Shaping a minibinder for the UPF0102 protein I5731_06185

The binder covers one face of a helix and a nearby loop rich in tryptophan and arginine on the UPF0102 protein I5731_06185, from Alphaproteobacteria. It is a helical minibinder of 90 residues. All structures and outcomes here are computed predictions, untested by experiment.

Target: MPDRSRRPSPGTGTARRRRAEGWGNTAERIVELILRARGWRVLARRFETHSGEIDLVVRRGGTVAFVEVKAREDLAGAAEAVDVRSRRRIVRAAMLFMQKHPALAGCDQRFDVALVRRWRWPVIITDAFRADD

Starting binder: MEEKLRKLARELLSFKRSAYEAGEEYEGEIPEAIKEDFERRVDGLLELAEEIERKIEEEAEEFEEEEYERYMRRIELMKEFLEAYKEFLQ

Each trial makes swaps in the working design, the best binder so far. Swapped residues always belong to the binder, and the residues they touch belong to the target.

Problem 1. E80, in helix 3, rests on target L33 and forms a salt bridge with R36. Is E80W beneficial, detrimental or neutral?

Solution. It is predicted to be highly detrimental and is dropped. No reliable bound arrangement emerges, probably because tryptophan adds bulk and removes the charge that pairs with arginine.

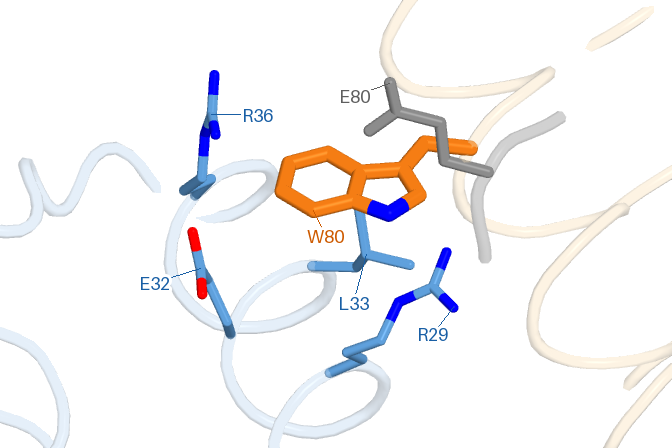
E80W beside target R29, E32, L33 and R36, with the old side chain gray, the new one orange and target residues blue. In every panel, a dashed line is a polar contact in that particular model; the text follows the consensus of the predictions, so the two can differ.

Problem 2. Q90, the binder's last residue, makes a backbone hydrogen bond to target R118. Would Q90T leave binding unaffected?

Solution. Yes, predicted binding is essentially unaffected, and Q90 stays. Threonine makes no lasting contact, suggesting that the bond contributes little.

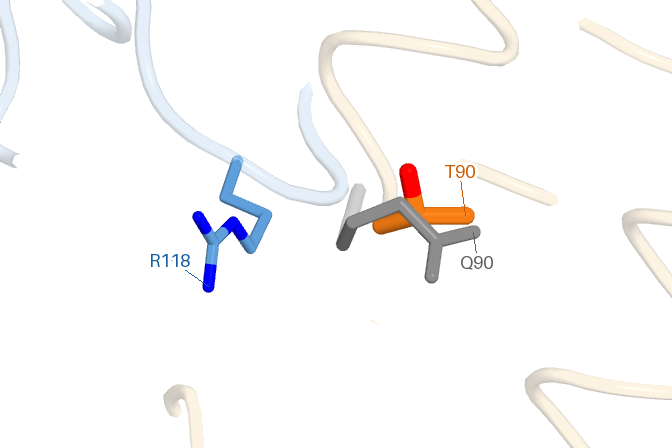
Q90T beside target R118.

Problem 3. K35, in helix 2, touches target W119, and L77, in helix 3, touches A37. Would K35H with L77V bind any differently?

Solution. Yes, more weakly in the model, so both are discarded. The binder's placement becomes uncertain. Shorter side chains may miss their partners, but either swap could be responsible.

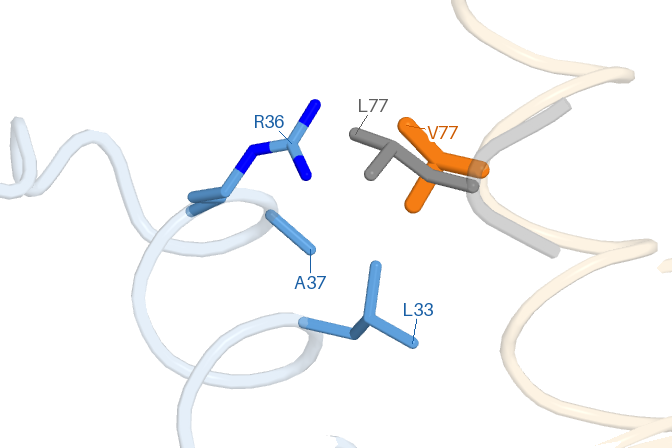
L77V beside target L33, R36 and A37.

Problem 4. F88, in helix 3, lies against target W23, T26, A27, I30 and V116 through R118. If built, would F88M beat the working design?

Solution. Most likely, yes: predicted binding improves, and F88M is kept. Methionine retains target W23 and I30 and a backbone hydrogen bond to R118. Binder A84 now meets target I30, and binder Y85 meets W121. A flexible side chain may let the helix settle better than a rigid ring does.

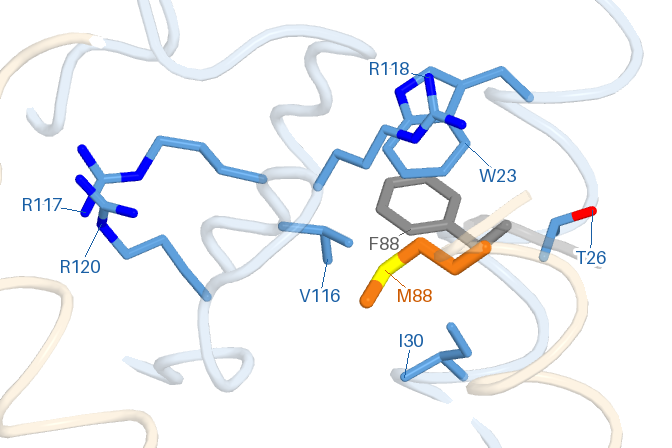
F88M among target W23, T26, I30 and R118.

Problem 5. Binder I30, in a loop, touches target L75 and W119, while A84, in helix 3, touches target I30. How does I30E with A84F change binding?

Solution. It sharply erodes predicted binding, and neither swap is kept. No convincing complex forms. A charge against nonpolar partners, a crowding ring, or both could explain this.

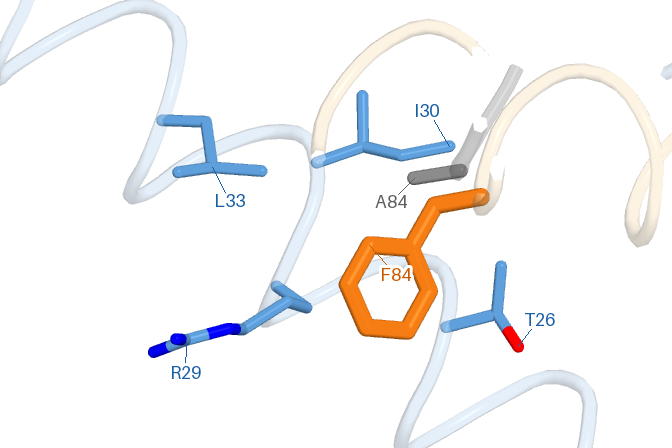
A84F beside target T26, R29, I30 and L33.

Problem 6. In helix 1, K16 leans on target W121 near the like-charged R38, and R17 has no stable partner. Is K16M with R17N beneficial, detrimental or neutral?

Solution. The pair is predicted to be highly beneficial and joins the working design. M16 holds W121, which N17 grazes. Binder A19 and Y20 gain packing against the target loop, while binder L12, F15 and Y26 lose contacts there. Removing positive charge near an arginine-rich surface plausibly lets the helix reseat, though neither swap is tested alone.

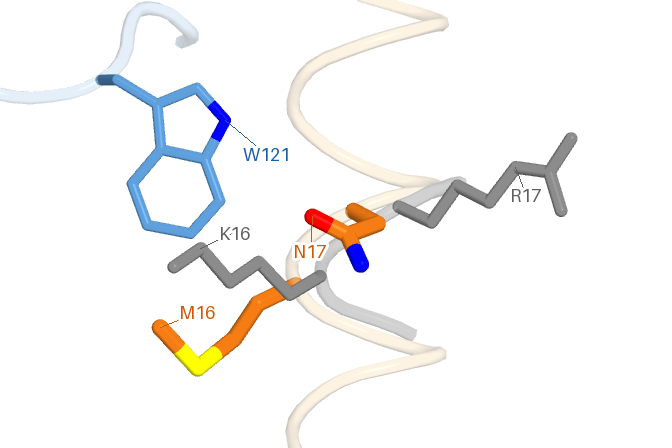
K16M and R17N beside target W121, with the old binder laid onto the new pose.

Problem 7. E50, in helix 2, has no regular contact with the target. Is it true that E50D would leave binding unaffected?

Solution. Yes, the prediction hardly moves, and E50 stays. Aspartate keeps the charge and likewise sits outside the interface.

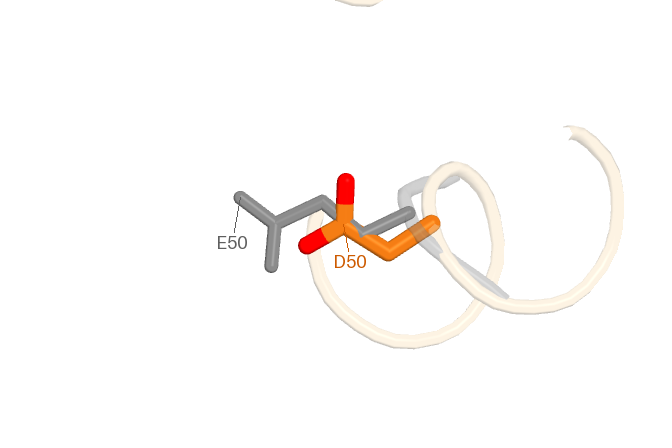
E50D, with no target residue close enough to draw.

Problem 8. Y20, in helix 1, lies across target W119, R120 and W121. E80 meets L33 and R36 near the like-charged E32, and A84 skims the target helix. Would Y20E, E80F and A84S together alter binding?

Solution. Yes, modelled binding is far weaker, and all are dropped. The binder finds no dependable position, perhaps because it loses aromatic packing and a salt bridge at once.

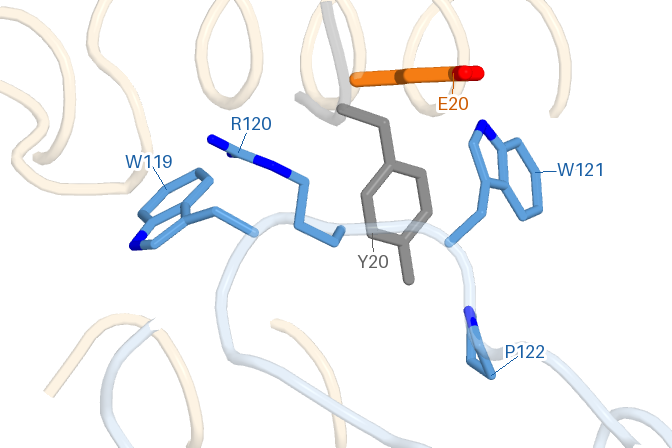
Y20E beside target W119, R120, W121 and P122, with the variant laid onto the earlier design's pose.

Problem 9. In helix 3, E80 pairs with target R36, F81 covers L33, I34 and A37, and E87 hydrogen-bonds to T26. Would a variant with E80H, F81A and E87Q beat the working design?

Solution. Probably not; it is predicted to fall far short and is set aside. Q87 keeps its bond, but H80 only rests on R29 and A81 only on L33. The missing salt bridge and reduced hydrophobic cover are likely causes.

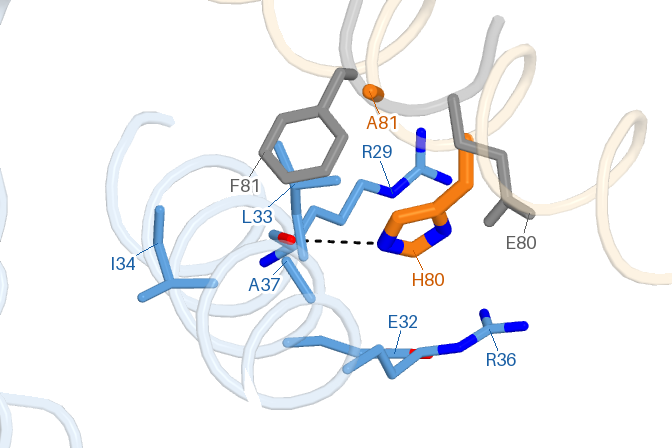
E80H and F81A beside target R29, L33, I34, R36 and A37.

Problem 10. A19, in helix 1, touches target W119, Y20 spans W119 through W121, and loop residue E27 brushes R120. How do A19S, Y20L and E27D change binding?

Solution. They greatly erode predicted binding and are discarded. S19 still touches W119 and D27 gains a salt bridge to R120, but L20 misses W119, and binder F81 leaves I34 and A37. The lost packing may outweigh the new charge pair.

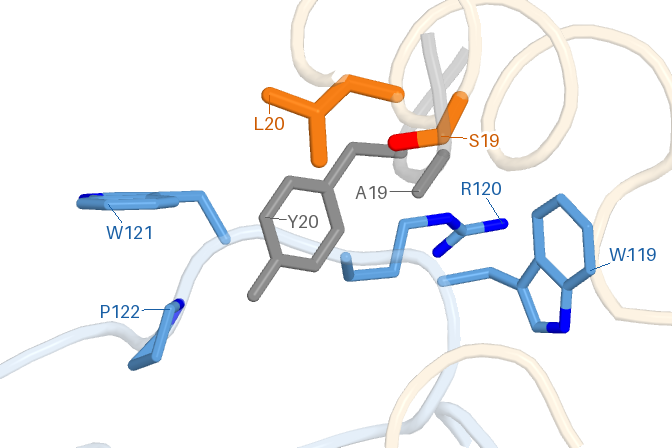
Y20L and A19S beside target W119, R120, W121 and P122.

Problem 11. A19 and helix 2 residue F38 touch target W119, while M88 contacts W23, W119 and R118. Are A19I, F38L and M88E together beneficial, detrimental or neutral?

Solution. Neutral, by prediction, so the working design stands. I19 keeps W119, which L38 loses. E88 packs against both tryptophans, hydrogen-bonds to T26 and forms a salt bridge with R118. Gains and losses may cancel.

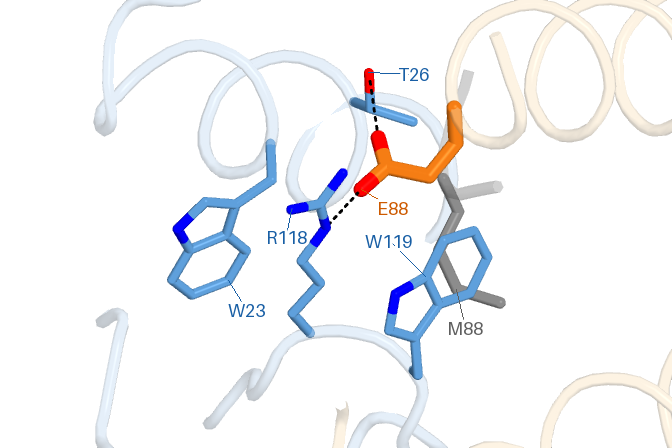
M88E among target W23, T26, R118 and W119.

Problem 12. N17 grazes target W121, and E27 grazes R120. Would N17F with E27W leave binding unaffected?

Solution. No, predicted binding drops steeply, and neither is kept. F17 now lies against W121, while W27 scarcely reaches R120. These contacts do not explain the drop.

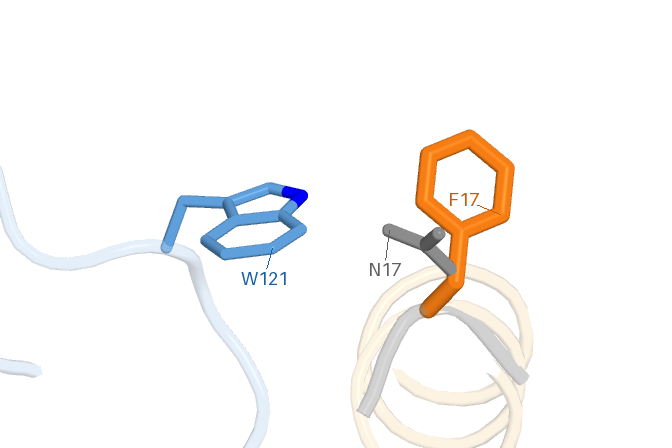
N17F beside target W121.

Problem 13. E87 hydrogen-bonds to target T26. Would E87Y bind any differently from the working design?

Solution. Yes, far more weakly in the model, so E87 stays. Tyrosine presses against target G22 and T26 without the hydrogen bond. Its ring may be too bulky this close to the helix.

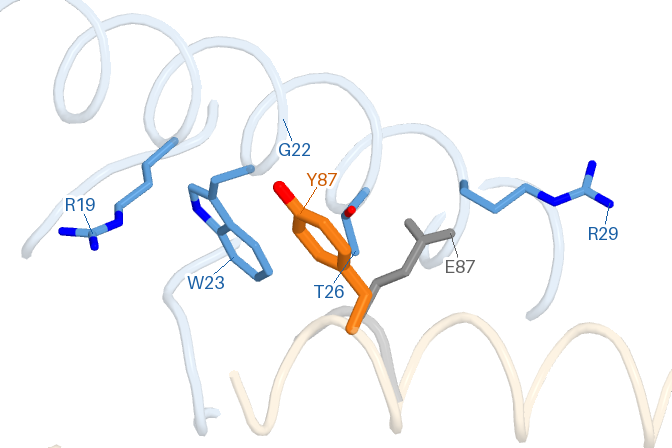
E87Y beside target G22, W23 and T26.

Problem 14. In helix 3, K79 has no stable partner, A84 skims target T26, R29, I30 and L33, and E87 bonds to T26. Would K79A, A84V and E87D together beat the working design?

Solution. Most likely, yes: predicted binding improves, and all three are carried forward. V84 packs against target R29 and I30, while A79 and D87 make no lasting contact. Valine may fill space that alanine leaves open, although its effect is not isolated. The bond to T26 appears dispensable.

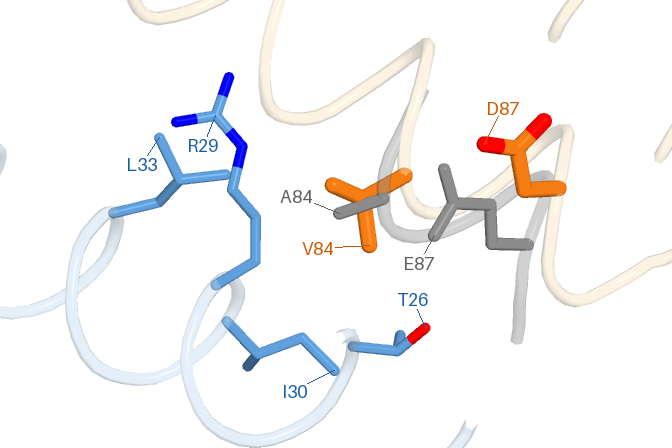
A84V and E87D beside target T26, R29, I30 and L33.

Problem 15. E80 now forms salt bridges with target R29 and R36, and V84 rests on target R29 and I30. Briefly, what does E80V with V84Q do to binding?

Solution. It severely erodes predicted binding, and both are dropped. No trustworthy complex emerges, plausibly because the salt bridges vanish and a longer, polar side chain enters a snug site.

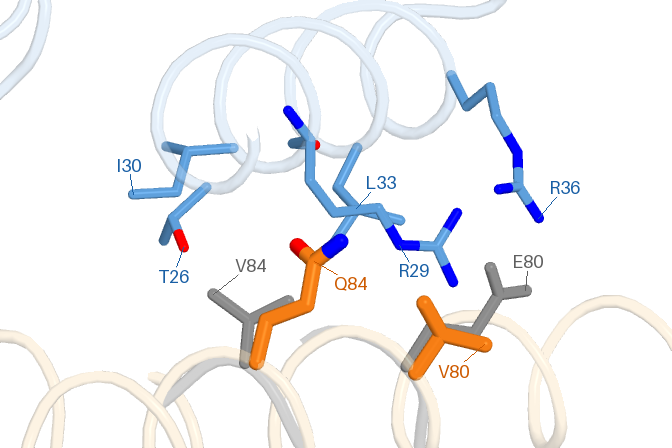
V84Q and E80V beside target R29, I30, L33 and R36, with the variant laid onto the earlier design's pose.

Problem 16. E24, in helix 1, packs against target R120 and pairs with its charge, while binder I30 touches W119. Is E24D with I30L beneficial, detrimental or neutral?

Solution. It is computed to be neutral and is not adopted. D24 keeps the salt bridge and L30 keeps W119, so similar chemistry seems to suffice.

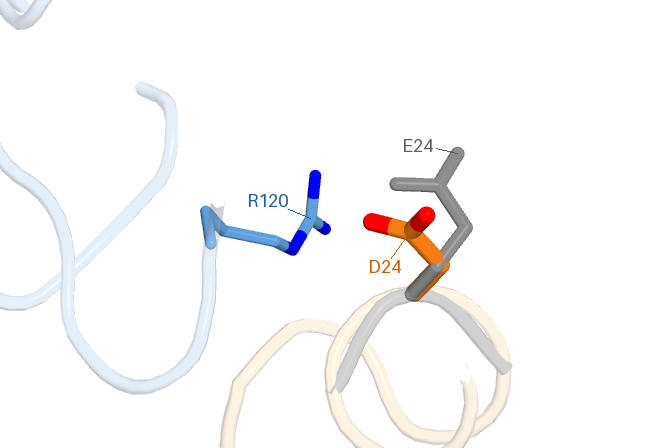
E24D beside target R120.

Problem 17. Q90 has no persistent target contact in the working design. Is it true that Q90D would leave binding unaffected?

Solution. Yes, predicted binding is about the same, and Q90 stays. Aspartate finds no partner either.

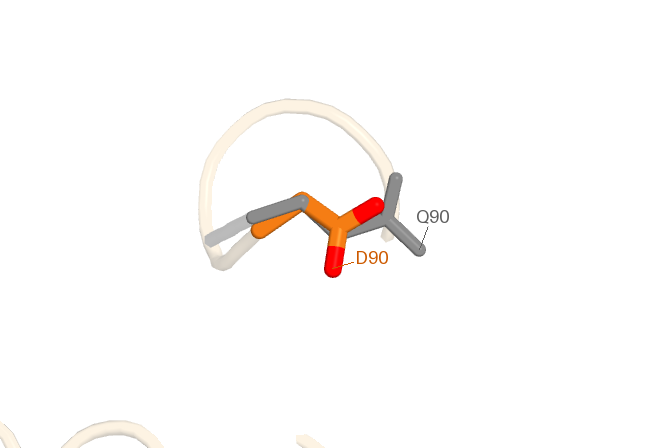
Q90D, with no target residue close enough to draw.

The best design overall comes from trial 14 and carries K16M, R17N, K79A, A84V, E87D and F88M. It is predicted to bind far better than the start, with a confidently modelled interface.

Final binder: MEEKLRKLARELLSFMNSAYEAGEEYEGEIPEAIKEDFERRVDGLLELAEEIERKIEEEAEEFEEEEYERYMRRIELMAEFLEVYKDMLQ

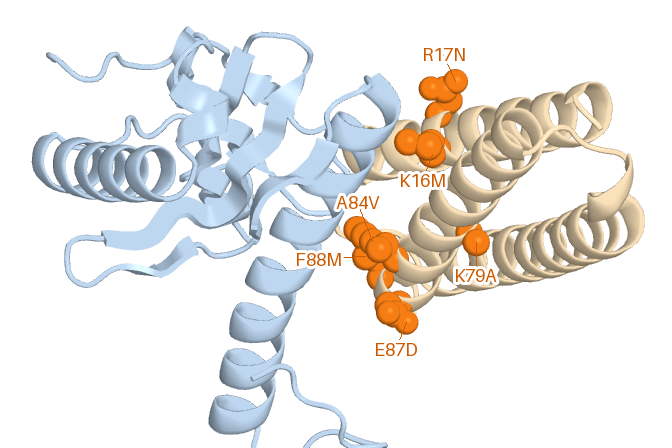
The final complex, with the target pale blue, the binder pale orange and side chains that differ from the start as orange spheres.

Along the target helix, the predictions favor a hydrophobic stripe of binder L77, F81, V84 and M88, with E80 pairing with target R29 and R36. Position 84 appears to suit a compact nonpolar side chain, and at position 88 flexible methionine does better than phenylalanine.

Around target W119, R120 and W121, they favor nonpolar packing from binder M16, A19, I30 and L89, aromatic Y20 and Y85, and an acid at position 24. Uncharged residues at binder positions 16 and 17 are favored as a pair, while positions 50 and 90 seem to matter little.

The predictions argue most clearly against replacing binder E80 or placing a large ring at position 87. Combined swaps also caution against losing the rings at binder positions 20 and 81, charging position 30, making position 84 bulky or polar, or adding aromatics at 17 and 27 together.